User: The target is a RICIN domain-containing protein from Actinomycetes: MTGAPGRGAPPSPTKTTGAADSGRQIVGHGSNRCITIPSGNATAGQQIQIADCRNASGQRWTFGGDGTVRSLGMCLDVAGGSTADGARVRLATCNGRSSQRFKLNTAHDLVSIPADRCVDVVEMNTANGAPLQIWQCSGTDNQKWSLG

The starting binder is a nanobody, numbered sequentially along its chain: QVQLVESGGGLVQAGGSLRLSCAASGNISRAYFMGWYRQTPGSQRELVATINYRGGSFAGNTNYVDSVKGRFTISGDNAKNTVYLQMSSLKPEDTAVYYCNLKQPSPIGPYFDNYWGQGTQVTVSS

Predicted complex (target, then binder):
């Protein structure tokens, strides 16, 4: 028997080394595209976007026990600490503030904990480069995310 | 359970064409994406192309790895629950086992559940 029925045979890589190789892609249900640091440029203030999943270092995210979501040593952050609909999700130096606390739950919502709002692709746009914001959770595919 | 049945692989000369097919059946009501991946011995499986697939209905959102853009086209037939990969201008580096994939969100965690076909060999000779 070459493997479990219905699952396929080939193994997936299970180990990578180095900080830049760790983490998982966060894949949008509306687009099949990944939460991405633009061009892998880990500069504070970068608008986070979706882009084609290439398993690039700026597309691999680690969920910390402190609620942070980290890539390339930087954190997802709700700009200005806002709790309002439309506040943009950016890259920032990890600073321990509540604007950097998120949870990806079993309903596939990526929730800003202090805002109680979902990470949302602006205007349900599915294209490469579409920006991320927080928005009242609606259950629509532009607010649904899976680790891939 | 989801079942995926692939066909259409084979041996072809460089510059030639092949069409792969993959029929989905079983409990596909939660499906989100179908696609094709490929793997050579000693390497990890890599994406070739995906297309949105919502419980038996193909949508227009497609994604391709850069090395196949302009040469490969993914499409689907709703009536047959079948995804196709039309491969043109084939090159020896396209030689691989091609796997059909269906993804659906896990109901019990934040992951995709992945279903795979058995694989079909494509060999491109120079």
């Amino acid at each position: 028997m070459t493997g479990a029925p219905g699952r396929g045979a080939p193994p997936s890589p299970t180990k990578t080394t180095g900080a830049a190789d760790s983490g998982r892609q966060i894949v949008g249900h509306g687009s099949n595209r990944c939460i991405t640091i633009p061009s892998g440029n880990a500069t504070a203030g970068q608008q986070i976007q979706i882009a084609d999943c290439r398993n690039a270092s700026g597309q691999r995210w680690t969920f910390g026990g402190d609620g942070t979501v980290r890539s390339l040593g930087m954190c997802l952050d709700v700009a200005g600490g806002s709790t309002a609909d439309g506040a943009r999700v950016r890259l920032a130096t990890c600073n321990g503030r509540s604007s950097q606390r998120f949870k990806l739950n079993t309903a596939h919502d990526l929730v800003s904990i202090p805002a109680d709002r979902c990470v949302d692709v602006v205007e349900m746009n599915t294209a490469n480069g579409a920006p991320l914001q927080i928005w009242q959770c609606s259950g629509t595919d532009n607010q649904k995310w899976s680790l891939g | 359970q989801v079942q995926l049945v692939e066909s259409g692989g084979g041996l072809v000369q460089a510059g030639g064409s092949l069409r792969l097919s993959c029929a989905a059946s079983g409990n596909i009501s939660r499906a989100y994406f179908m696609g094709w991946y490929r793997q050579t011995p000693g390497s990890q499986r890599e994406l070739v192309a995906t297309i949105n697939y919502r419980g038996g209905s193909f949508a227009g959102n497609t994604n391709y790895v850069d090395s196949v853009k302009g040469r490969f086209t993914i499409s689907g037939d709703n009536a047959k629950n079948t995804v196709y990969l039309q491969m043109s201008s084939l090159k020896p580096e396209d030689t691989a086992v091609y796997y059909c994939n269906l993804k659906q969100p896990s109901p019990i965690g934040p992951y995709f559940d992945n279903y795979w076909g058995q694989g079909t060999q494509v060999t491109v000779s120079s």

How does it sit?

Model: All structures and binding effects here are computed predictions, not measurements. The binder's CDR3 lies against target V27, H29, L104, H108, S146 and L147. CDR1 and CDR2 meet target H29, S31, N32 and D141, with binder R54 forming a salt bridge to D141. Each round is compared with the parent, the best design so far.

User: Binder Y111 rests against target L147. Would Y111F hold the target more firmly?

Model: No, it is predicted to hold about as firmly, so the parent stays. F111 keeps that contact, suggesting the hydroxyl adds little.

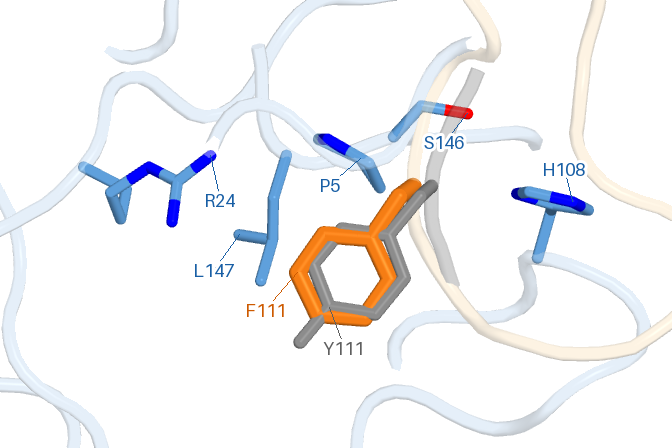
Y111F near target R24 and L147, with the old side chain gray, the new one orange and target residues blue. Throughout, dashed lines are the polar contacts of just the one model drawn; only those that persist from model to model count as bonds in the text.

User: Binder Y32 touches target H29 and hydrogen-bonds to D141. Does Y32R+Y111R gain or lose affinity?

Model: It loses predicted affinity. The pose shifts, R32 only grazes those partners, and binder R54 loses its hydrogen bond to the target H29 backbone. R111 still meets target L147 but lies near R24, whose positive charge probably repels it.

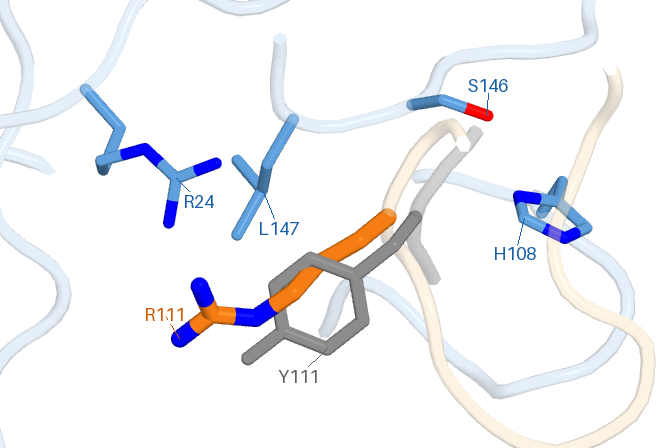
Y111R near target R24 and L147.

User: Binder F112 sits against target V27, H29 and S146. How does affinity change with Y111R+F112L?

Model: Predicted affinity falls sharply. In a shifted pose, R111 leaves target L147 and lies near R24, while L112 loses target H29 but gains a backbone hydrogen bond with L147. Repulsion and lost packing may both contribute.

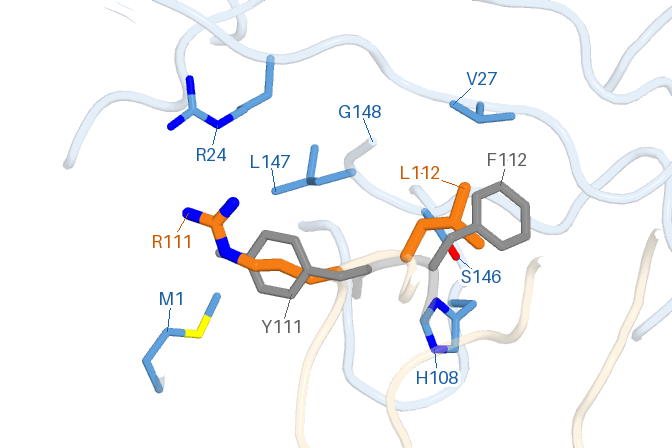
Y111R+F112L near target R24, V27 and L147.

User: Binder F33 contacts target H29, S31 and N32. Does F33W bind more tightly than the parent?

Model: No, about as tightly in the prediction, so it is not kept. W33 touches target S31 and N32 and hydrogen-bonds to the H29 backbone, so a larger ring seems to fit without adding much.

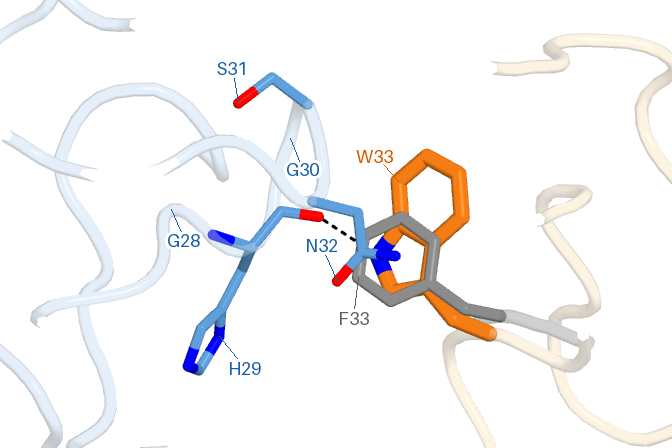
F33W near target H29, S31 and N32.

User: Would Y32R+F112L, replacing two rings that touch target H29, give a firmer hold?

Model: No, the modelled hold is about the same, and the parent stays. R32 only brushes target H29 and D141, while L112 trades target H29 for a backbone bond with L147. Binder N52 gains a hydrogen bond to the target G30 backbone as binder R54 loses its own to H29, so gains may offset losses.

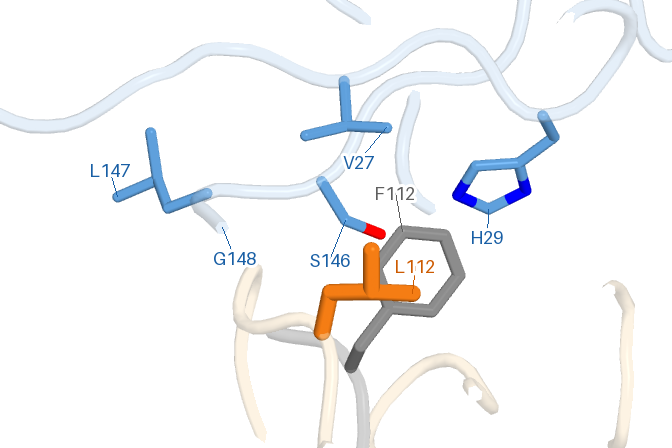
F112L near target V27, H29 and S146.

User: Binder I28, in CDR1, has no lasting contact, and Y111 lies on target L147. Does I28T+Y111D gain or lose affinity?

Model: It gains predicted affinity and becomes the parent. D111 forms a salt bridge with target R24. As the pose shifts, binder P110 settles against target L147 and binder Y32 loses its hydrogen bond to target D141. T28 makes no steady contact, so charge pairing is a plausible reason, though neither mutation is tested alone.

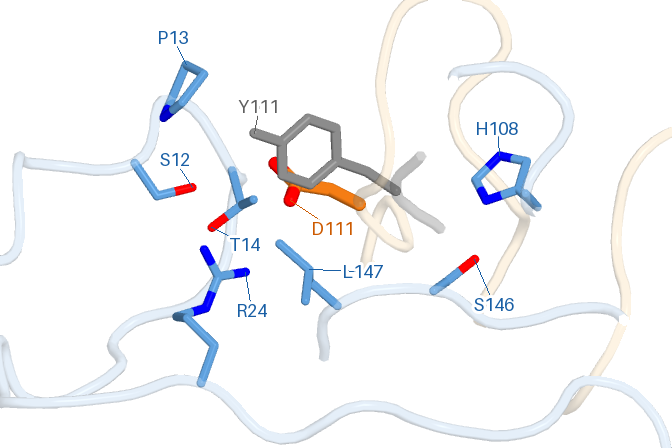
Y111D near target R24 and L147.

User: Binder F33 now touches target H29 and N32, and D111 pairs with target R24. What does F33L+D111S do to affinity?

Model: Predicted affinity drops steeply. No reliable pose emerges, so blaming the missing ring or charge is only an inference.

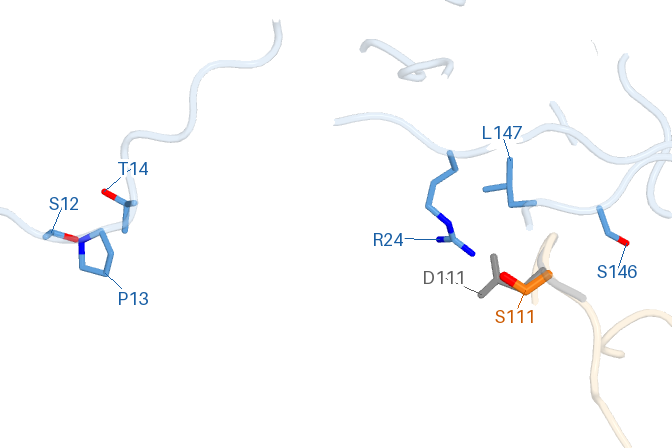
D111S near target R24 and L147.

User: Binder Y115 has no stable contact, unlike the salt-bridged D111. Does D111L+Y115F bind more tightly?

Model: No, it is predicted to bind far less tightly. The pose moves, L111 lies against target R24 and L147, and F115 stays unengaged. Nonpolar packing apparently cannot replace the charge pair.

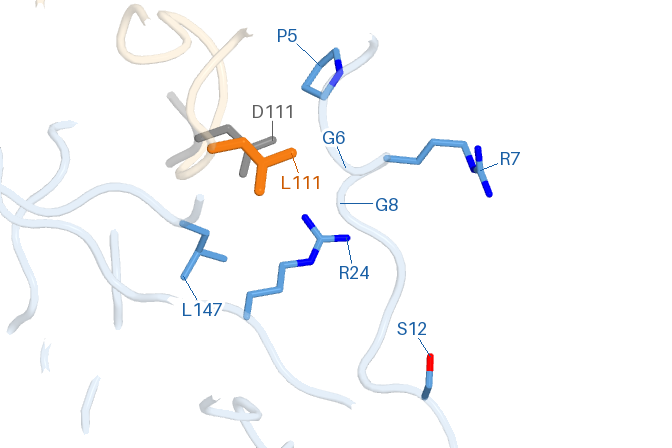
D111L near target R24 and L147.

User: Binder S106 and G109 both hydrogen-bond through their backbones to target H108. Would S106Y+G109H hold more firmly?

Model: No, far less firmly by prediction, with no dependable pose. Bulkier side chains may disturb this stretch of CDR3, but there are no contacts to confirm it.

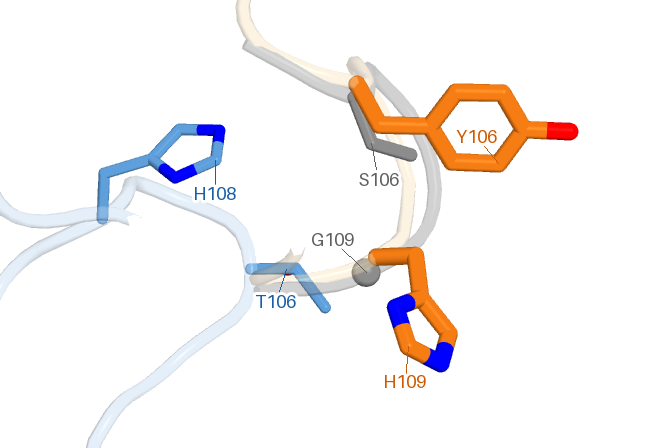
S106Y+G109H near target T106 and H108.

User: Binder P110 touches target L104 and L147, and F112 covers target V27, H29 and S146. Does P110V+F112A gain or lose affinity?

Model: It loses a great deal of predicted affinity. In a shifted pose, both positions keep backbone bonds with target L147, and V110 adds target N105 to its contacts. A112 loses the ring's packing, and binder R54 its bond to target H29. The missing ring may matter, as may the loss of proline's rigidity.

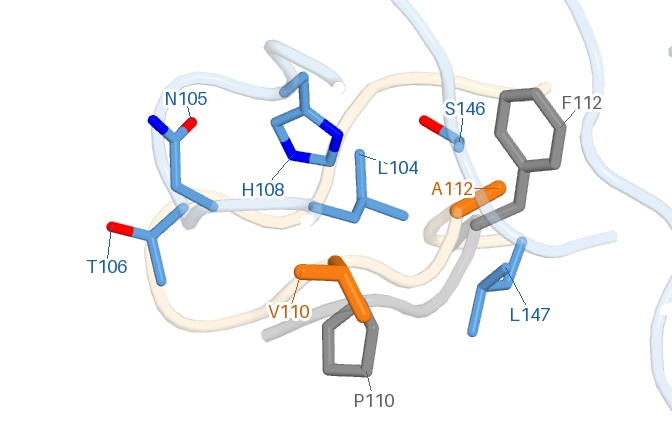
P110V+F112A near target L104, S146 and L147, with the old binder laid onto the new pose.

User: D111S+F112I alters the binder's partners for target R24 and the V27 patch. Describe the change in affinity.

Model: Predicted affinity falls greatly, and the binder cannot be placed with confidence. Removing the charge and the neighboring ring together may leave CDR3 poorly anchored.

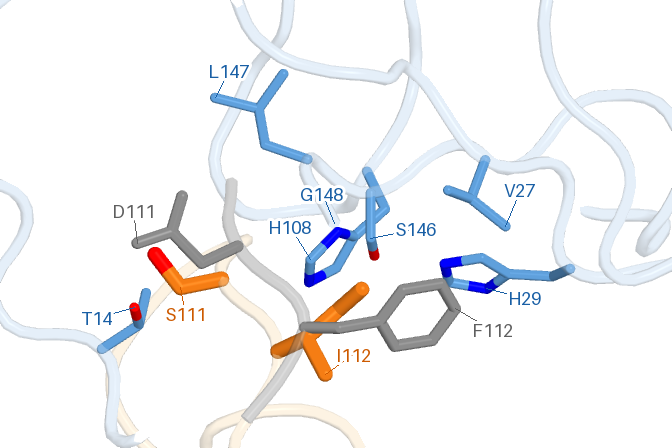
D111S+F112I near target V27, H29 and S146, with the variant laid onto the earlier pose.

User: Binder Y32 now touches only target H29. Does Y32R alone bind more tightly than the parent?

Model: Yes, it is predicted to bind more tightly, and it is carried forward. R32 keeps target H29 and forms a salt bridge with D141, a likely source of the gain that is absent from its earlier pairings. The pose shifts: binder N52 and N63 bond to the backbones of target G30 and N32, while binder R54 loses its bond to target H29.

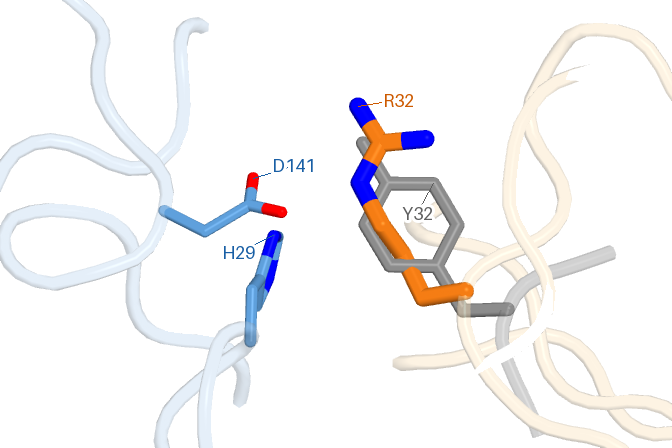
Y32R near target H29 and D141.

User: Binder R54 also pairs with target D141, and F112 still covers target V27, H29 and S146. Would R54G+F112L hold more firmly?

Model: No, the expected hold is much weaker. G54 has no lasting contact, L112 exchanges target H29 for G148, and binder N61 and N63 lose bonds to the target backbone. Since F112L is tolerated in one earlier pairing, the lost salt bridge is a suspect, though it is not isolated.

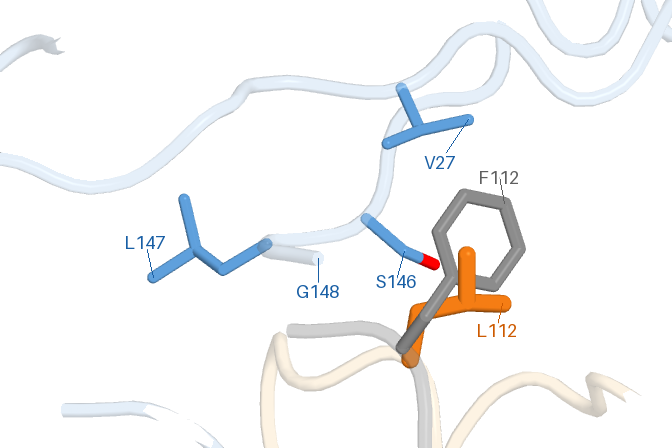
F112L near target V27, S146 and G148, with the old binder laid onto the new pose.

User: Binder P105 rests on target H29 and H108, while D111 pairs with target R24. Does P105E+D111R gain or lose affinity?

Model: It loses computed affinity. E105 keeps both contacts, but R111 lies on target L147 without the salt bridge. The shifted binder also trades hydrogen bonds to the target backbone at G30 through N32 for contacts at N32 and R33. Either loss could contribute.

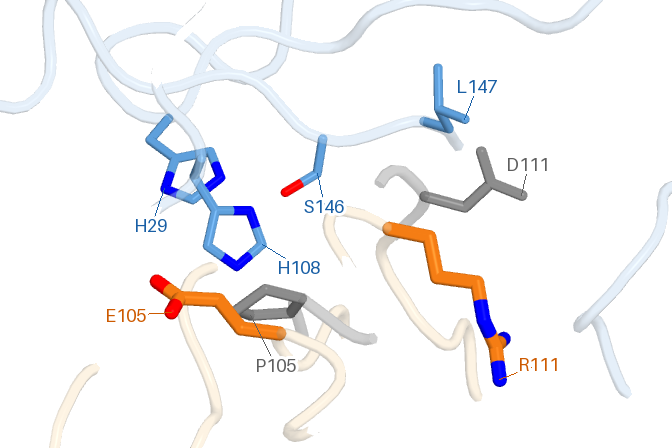
P105E+D111R near target H29, H108 and L147, with the old binder laid onto the new pose.

User: At the same positions, how does P105E+D111Y change affinity?

Model: Predicted affinity falls. E105 loses target H108, Y111 leans on target R24 and L147, and the same backbone bonds disappear as the pose moves. This again fits a preference for a negative charge at binder position 111.

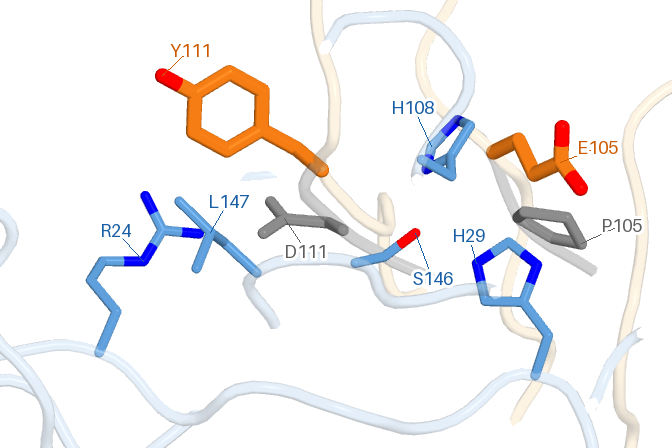
P105E+D111Y near target R24, H29 and H108.

User: Binder I108 only grazes target T106, while F112 lies on target V27, H29 and S146. Does I108T+F112W bind more tightly?

Model: Yes, more tightly in the prediction, making it the parent. W112 keeps the old contacts and adds a hydrogen bond to the target S146 backbone, while T108 has no steady partner. In the shifted pose, binder F33 reaches target G30 and binder K103 bonds to target N32, though binder G109 loses its bond to target H108 and P110 leaves target L104. Tryptophan's broad ring and NH donor plausibly help, but the mutations are not separated.

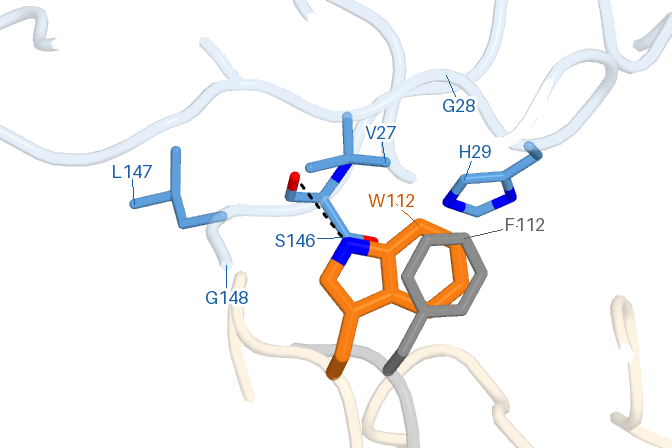
F112W near target V27, H29 and S146.

User: Binder F33 now spans target H29 through N32, and G109 hardly reaches target H108. Would F33L+G109D hold more firmly?

Model: No, it is modelled to hold far less firmly. D109 gains a salt bridge with target K15 and a backbone bond to H108, but L33 touches only target N32. Hydrogen bonds rearrange elsewhere, binder N61 leaves target T126, and binder K69 nears the like-charged target R54. Lost packing and repulsion may outweigh the gains.

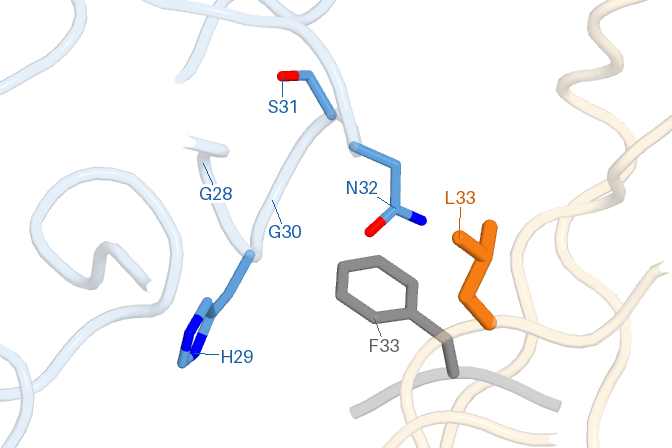
F33L near target H29, G30, S31 and N32.

User: Binder P110 touches target L147 and shares a backbone bond with it, while F33 covers the target's H29 loop. Does F33L+P110S gain or lose affinity?

Model: It loses predicted affinity heavily, leaving no trustworthy pose to explain why. Every variant containing F33L fares badly, which suggests the ring matters, although each carries a second mutation.

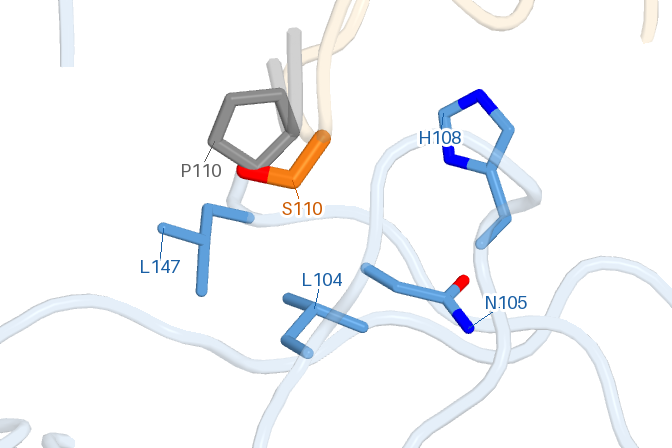
P110S near target L104, H108 and L147.

User: Which design comes out best overall?

Model: The one carrying I28T+Y32R+I108T+Y111D+F112W, which is predicted to bind far better than the start, with a confidently modelled interface.

Its sequence is: QVQLVESGGGLVQAGGSLRLSCAASGNTSRARFMGWYRQTPGSQRELVATINYRGGSFAGNTNYVDSVKGRFTISGDNAKNTVYLQMSSLKPEDTAVYYCNLKQPSPTGPDWDNYWGQGTQVTVSS

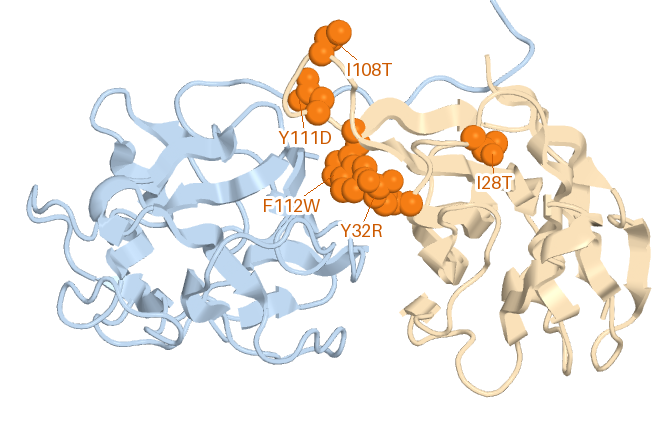
The final complex, with the target pale blue, the binder pale orange and side chains that differ from the start as orange spheres.

User: What does this target want from a binder?

Model: The predictions favor matched charges at two sites: binder D111 against target R24, and binder R32 and R54 against target D141. They also favor aromatic rings, with binder F33 over target H29 through N32 and binder W112 on target V27, H29 and S146. Binder P105, S106 and P110 hold CDR3 against target H108 and L147, while the polar T50, N52, N61, N63 and K103 hydrogen-bond along target G30 through N32.

They disfavor a positive or neutral residue in place of binder D111, small or aliphatic replacements for the rings, removal of binder R54, and bulk at binder positions 106 and 109. Most of that evidence comes from paired mutations, and context matters: Y32R forms its salt bridge only in the parent that already carries I28T+Y111D.